# Editing a minibinder against a Bacteroidota 3-hydroxyacyl-ACP dehydratase

The target was 3-hydroxyacyl-ACP dehydratase from Bacteroidota: MLHDNLYKIDAFTNVDGKIEASLTIDAAHKIFEGHFPGQPVLPGVCMMQIFKELLEKANGQKLFMYQADSSKFLSMVDPHQTRRLNFVIDYTSTEGYIKANGILKSEDVTFLKLSNCSFKVEIN

Starting binder: DSPLIRRVARDMRMLRFEGLDPDVLELLIELFREFMGGIAAQSDDEEDREAYDEVVSAYREAIAQ

In silico complex, binder last:
Amino acid sequence: MLHDNLYKIDAFTNVDGKIEASLTIDAAHKIFEGHFPGQPVLPGVCMMQIFKELLEKANGQKLFMYQADSSKFLSMVDPHQTRRLNFVIDYTSTEGYIKANGILKSEDVTFLKLSNCSFKVEIN
Amino acid sequence: DSPLIRRVARDMRMLRFEGLDPDVLELLIELFREFMGGIAAQSDDEEDREAYDEVVSAYREAIAQ
Repeated sequence: MLHDNLYKIDAFTNVDGKIEASLTIDAAHKIFEGHFPGQPVLPGVCMMQIFKELLEKANGQKLFMYQADSSKFLSMVDPHQTRRLNFVIDYTSTEGYIKANGILKSEDVTFLKLSNCSFKVEIN
Repeated sequence: DSPLIRRVARDMRMLRFEGLDPDVLELLIELFREFMGGIAAQSDDEEDREAYDEVVSAYREAIAQ
């Protein structure tokens, strides 16, 4: 899990199927030693994992993503230049399923847009 | 055509493995397989499946080092 490892949640709301979260990235995380030396960039798979973890927090359940219609990686996240990130997520929940859209951004820049990502609830 | 899987696969392959903690490599490939495995299996584009397989193979080799 990346929460409290790669990033921390500074603020979180979940109202009527809309999540708004403020995040701080640990720029000293050892992921950035390999991605990339001298020029740290938050990996795309980490952005997707953060998206899933926020949905899990909002729903109180473990999730598995099985479909994503589209994504746009619009800008690179350098954690030294952009320490505070905002993830805005709109989702609908039906029994055992979640469909969500997400935008990862800062004040001035949009980094990632995820459209029609589908999740199944993992039942233990 | 899926720009997500090829973009993510390219990002994963640009990682510099030397000196990186094996636990980081295992975390990244686990995430990659979780998000991309189903998409690759269902894609009509053989290049998507090839891009997926190349990442998995490269990371498994690096971890075995």

All structures and binding changes here came from a computational model, and none was measured.

## Round 1: L28F

L28F put an aromatic ring on the binder's second helix, where Leu28 only grazed target Val45 and Cys46. Following this edit, the binder was predicted to bind more weakly than the parent sequence, here the starting design. The variant could not be placed reliably on the target, so a poor fit for the rigid ring was only a guess.

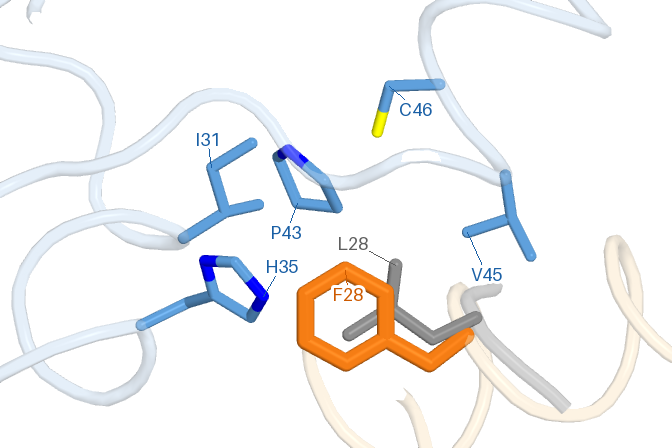
L28F near target Val45 and Cys46, with the old side chain gray, the new one orange and target residues blue. Dashes in these pictures mark polar contacts in a single prediction; the discussion ignores those that don't recur across predictions.

## Round 2: M14L

M14L changed a first-helix methionine that rested against target Phe36. The resulting complex was likely no different in strength from the parent's. Leu14 met the same ring, suggesting that either hydrophobic side chain could cover it. The parent sequence kept Met14.

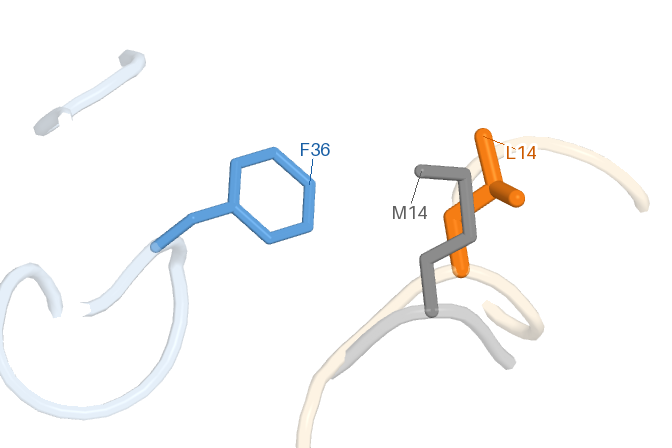
M14L beside target Phe36.

## Round 3: F35W

F35W enlarged a second-helix residue that lay against target Met48, Gln49, Lys52 and Met65. Set against the parent sequence, the variant was predicted to bind more weakly and was dropped. No dependable binding geometry emerged, though the larger indole may have needed more room than this patch offered.

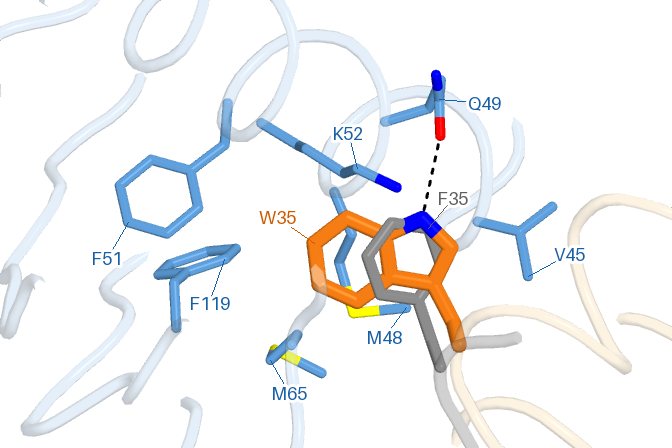
F35W with target Met48, Gln49, Lys52 and Met65.

## Round 4: V24Y

V24Y replaced a small second-helix residue touching target Lys30 and Ile31. After the edit, modelled binding was weaker, so Val24 stayed. The model could not settle on a placement for the variant; possibly tyrosine was too bulky for that spot.

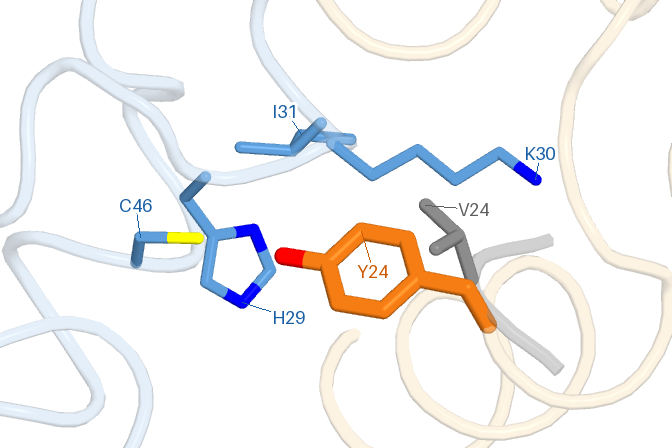
V24Y near target His29, Lys30 and Ile31.

## Round 5: L28R

L28R put a charge in place of Leu28 and its glancing contact with target Val45 and Cys46. The complex was likely about as tight as with the parent sequence, and the edit was not kept.

Arg28 hydrogen-bonded to the backbone of target Glu33. Binder Leu4, Leu27 and Leu31 gained packing, while Val24 lost target Ile31. Unlike phenylalanine, flexible arginine could apparently reach a polar partner, although the cost of shedding its water may have cancelled the benefit.

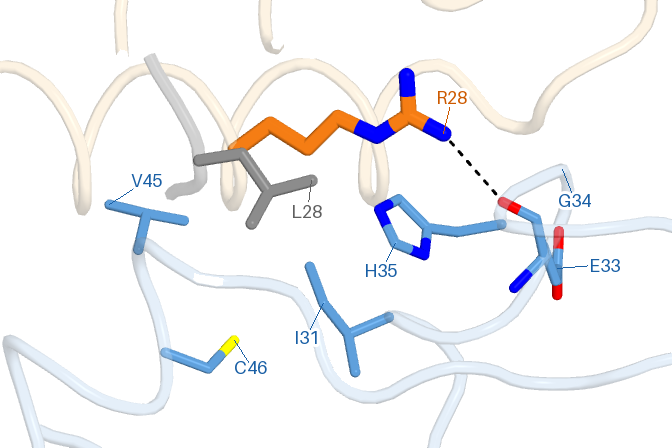
L28R with target Glu33, Val45 and Cys46.

## Round 6: V24K

V24K placed a long, positive side chain where valine met target Lys30 and Ile31. Versus the parent sequence, the variant came out weaker in the prediction and was discarded. Its position on the target was uncertain. Repulsion from Lys30 was plausible, but together with V24Y, the result suggested a preference for a compact residue.

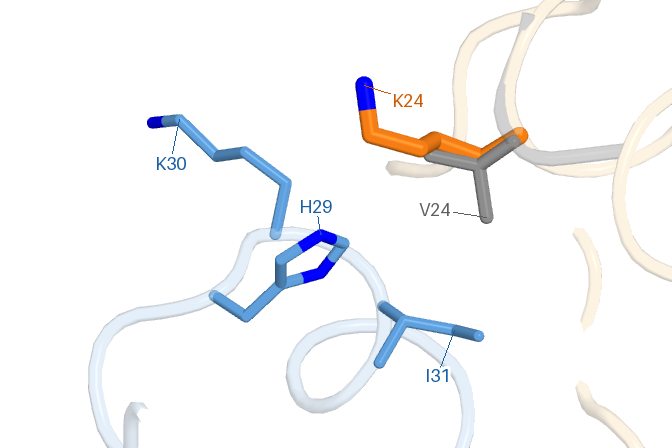
V24K near target His29, Lys30 and Ile31.

## Round 7: L31F

L31F altered the middle of the second helix, where Leu31 sat against target Val45 and Gln49. With this edit, the binder was expected to hold the target more weakly, so leucine remained. There was no trustworthy structure to inspect. Since both residues are hydrophobic, size or shape was the likelier problem.

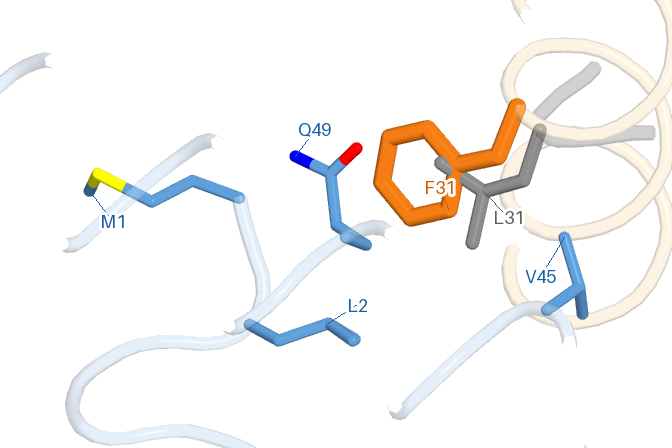
L31F among target Met1, Leu2, Val45 and Gln49.

## Round 8: M12W

M12W swapped out a first-helix methionine that leaned on target Val45. The complex bearing it was likely looser than the parent's, and the edit was set aside. The model gave no reliable arrangement, but a rigid indole might not have fitted where methionine could bend.

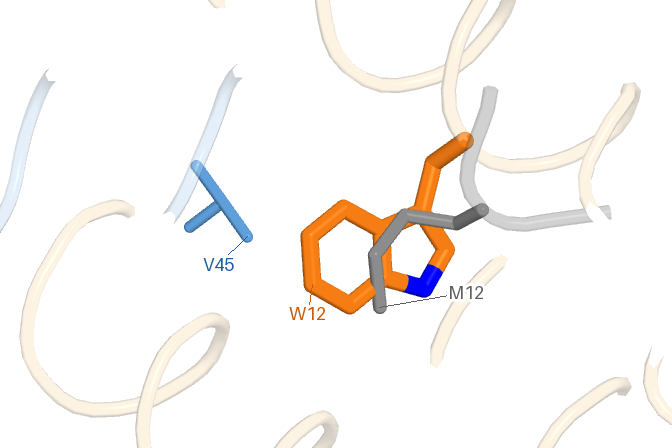
M12W beside target Val45.

## Round 9: L4E

L4E introduced an acid early in the first helix, where Leu4 lightly brushed target Met48, Ala68, Ser71 and Phe73. Variant versus parent sequence: predicted binding was about the same. Glu4 lay against Ser71, and perhaps a loosely engaged leucine had little to lose. Leu4 was retained.

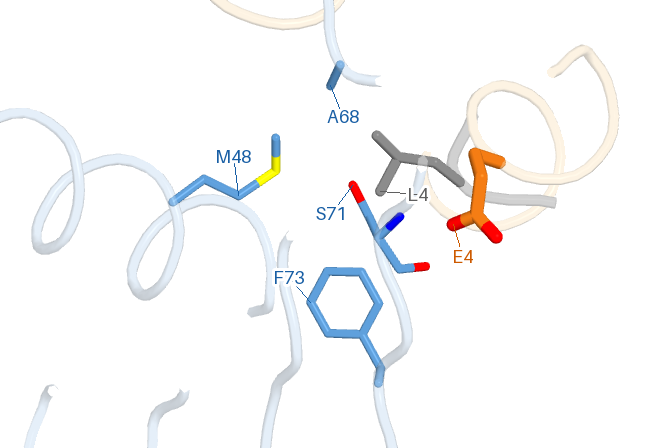
L4E with target Met48, Ala68, Ser71 and Phe73.

## Round 10: M36R

M36R replaced a second-helix methionine in contact with target Met48. Following the edit, computed binding weakened, and the parent sequence stood. The variant's contacts could not be assigned with confidence. A charged group was presumably a poor substitute in a nonpolar contact between two methionines.

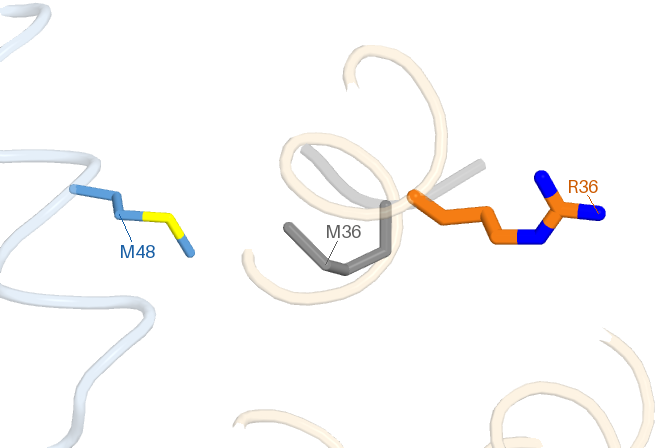
M36R near target Met48, with the variant laid onto the parent's pose.

## Round 11: F35T

F35T put a small, polar residue where Phe35 met target Met48, Gln49, Lys52 and Met65. The complex was likely far tighter than with the parent sequence, and this variant became the new parent.

Thr35 touched Met48 and Gln49. On the binder's first helix, Leu4 settled against target Met48 and Ala68, and Val8 reached target Val45, although Arg7 lost its hydrogen bond to the backbone of target Phe73. Removing the ring probably let the binder seat more closely, which would also fit the loss with the larger tryptophan. A residue with many contacts can still be in its neighbours' way.

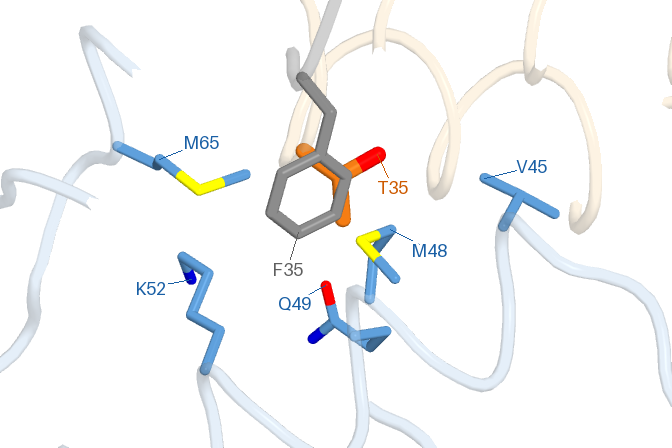
F35T with target Val45, Met48, Gln49, Lys52 and Met65.

## Round 12: L4W

L4W enlarged Leu4, by now nestled among target Met48, Ala68, Ser71 and Phe73. Compared with the parent sequence, the variant was predicted to bind far more weakly and was rejected.

Trp4 still reached Met48, Ala68 and Ser71 but not Phe73, and binder Val8 came away from target Val45. The indole may have propped the first helix off the surface. The slimmer glutamate had been tolerated, though in the earlier parent.

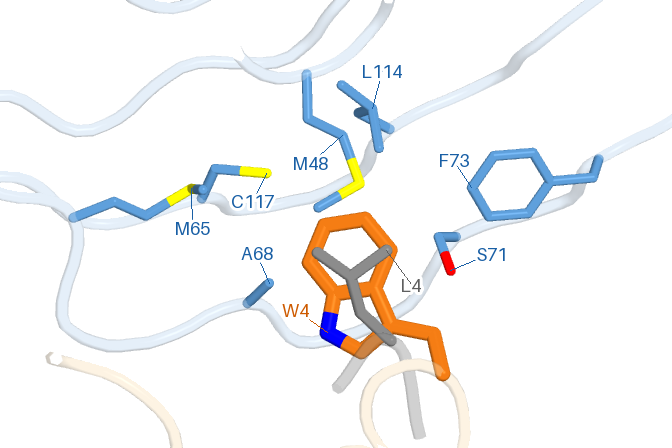
L4W among target Met48, Ala68, Ser71 and Phe73.

## Round 13: L31K

L31K put a charge on a position that touched target Met1, Leu2, Val45 and Gln49. After this edit, predicted binding fell sharply, so Leu31 stayed.

The binder adopted a different pose, with Lys31 lying against target Lys30 and forming a salt bridge to target Glu33. That pairing apparently could not replace leucine's packing. With phenylalanine also disfavored, the site seemed to need both nonpolar character and moderate size.

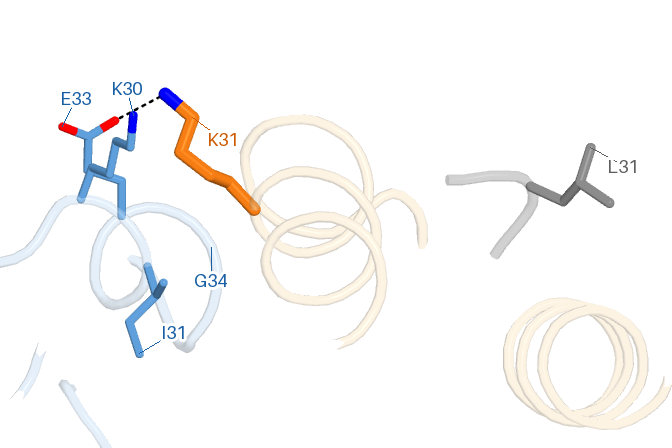
L31K near target Lys30 and Glu33, with the old binder laid onto the new pose.

## Round 14: L15R

L15R changed the loop between the binder's helices, where Leu15 rested on target Gly34 and His35. The complex with this edit was likely tighter than the parent's, and L15R joined F35T in the parent sequence.

Arg15 preserved those contacts and added hydrogen bonds to the backbone of target Ile31 and Glu33. Relative to the F35T parent, binder Met14 gained contact with target Phe36, and Arg16 gained packing and a backbone hydrogen bond with target Gly34. Binder Leu20, Val24 and Leu27 each gave up some packing. Arginine probably suited the site because its aliphatic stem could stand in for leucine while its tip reached backbone carbonyls.

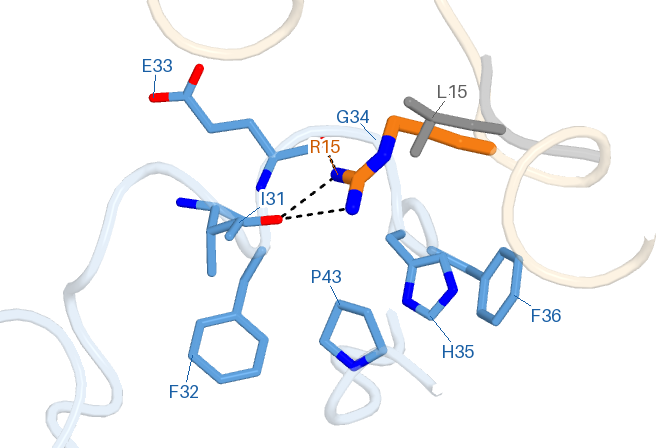
L15R with target Ile31, Glu33, Gly34 and His35.

## Round 15: V24Y

V24Y was tried in the updated parent sequence, where Val24 contacted target Lys30. Between the two, the variant was predicted to be far weaker, and it was not kept.

Tyr24 lay on target Gly34 instead. Binder Asp11 lost its packing and hydrogen bond with target His35, along with its bond to the backbone of target Gly44. The ring may have shifted the binder enough to disrupt contacts on the other helix.

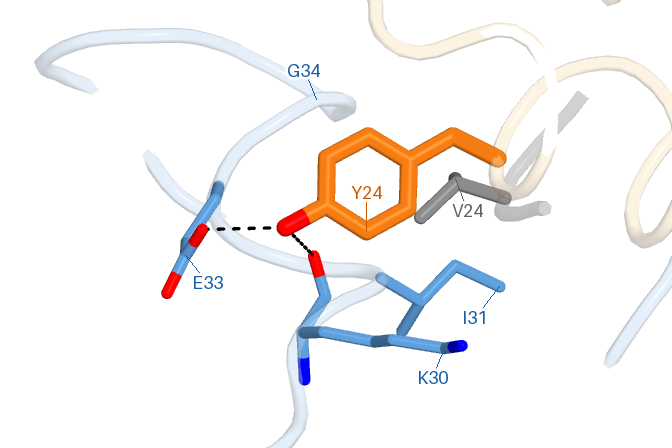
V24Y with target Lys30, Ile31, Glu33 and Gly34.

## Round 16: V8I

V8I added a carbon to a first-helix valine that touched target Val45. Following the edit, the binder was expected to bind about as strongly as before, so Val8 remained.

Ile8 reached target Gly44, Val45, Met48 and Phe73, but packing was lost between binder Asp11 and target His35, and between binder Phe32 and target Val45. The local gains and neighbouring losses plausibly cancelled.

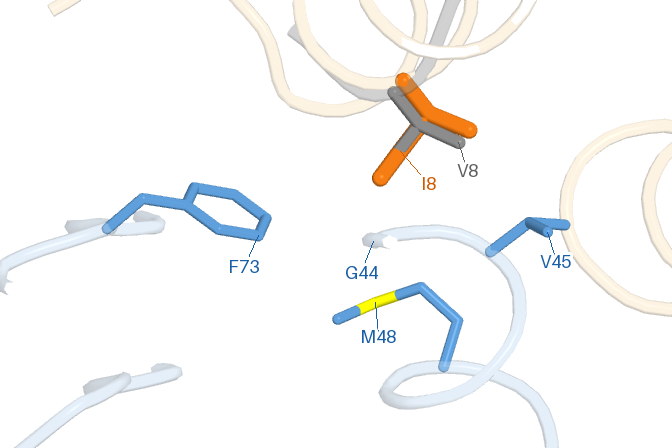
V8I among target Gly44, Val45, Met48 and Phe73.

## Round 17: E34N

E34N removed a second-helix charge that formed salt bridges with target Lys52 and Lys62, on a side chain that also touched target Met1. The complex was likely about as stable as the parent's, and the edit was not adopted.

Asn34 only skimmed target Met1, Gln49 and Lys52. The salt bridges apparently contributed little overall, as often happens when water competes for the charges.

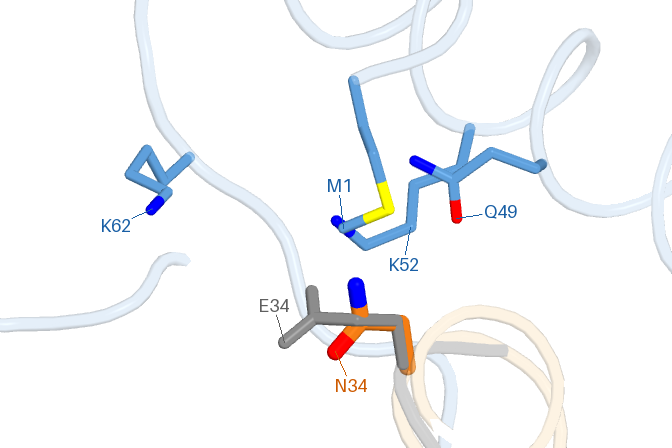
E34N with target Met1, Gln49, Lys52 and Lys62.

## Round 18: D11E

D11E lengthened a first-helix acid that lay against target His35 and hydrogen-bonded to both that residue and the backbone of target Gly44. So, variant versus parent sequence: the model had them binding about equally.

Glu11 maintained those interactions and also touched target Pro43, suggesting that either length could deliver the carboxylate. Asp11 was retained.

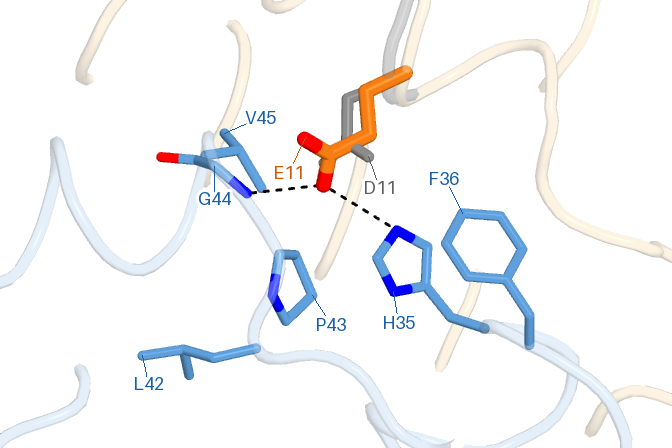
D11E with target His35, Pro43 and Gly44.

## The final design: F35T+L15R

The best design carried F35T+L15R and was predicted to bind far more strongly than the start, with a confidently modelled interface.

Final sequence: DSPLIRRVARDMRMRRFEGLDPDVLELLIELFRETMGGIAAQSDDEEDREAYDEVVSAYREAIAQ

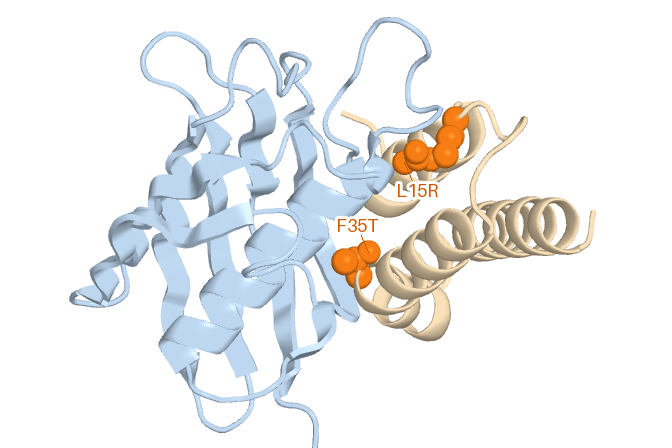
The whole final complex, with the target pale blue, the binder pale orange and the F35T+L15R side chains as orange spheres.

## What this target wants from a binder

The predictions favored modestly sized, mostly nonpolar side chains across the target surface around Val45, Met48 and Phe73. Binder Leu4, Val8, Met12, Leu31 and Met36 covered that area, alongside Phe32, which was never varied. At position 35, small threonine was much preferred to an aromatic ring. Further along, binder Ile39 made a backbone hydrogen bond with target Met65, though its importance went untested.

Around target Ile31 to His35, the model favored hydrogen bonding: arginine at binder position 15 to reach the backbone, supported by the backbone of Arg16, and an acid of either length at position 11 for target His35 and Gly44. Binder position 24 did best as a compact valine, while positions 14 and 34 tolerated the replacements tried.

Above all, the predictions argued against added aromatic bulk, which hurt at binder positions 4, 12, 24, 28, 31 and 35. They also disfavored long, positive side chains at 24, 31 and 36. Extra contacts at an edited residue did not guarantee better predicted binding, so each edit was best judged by its effect on the whole interface.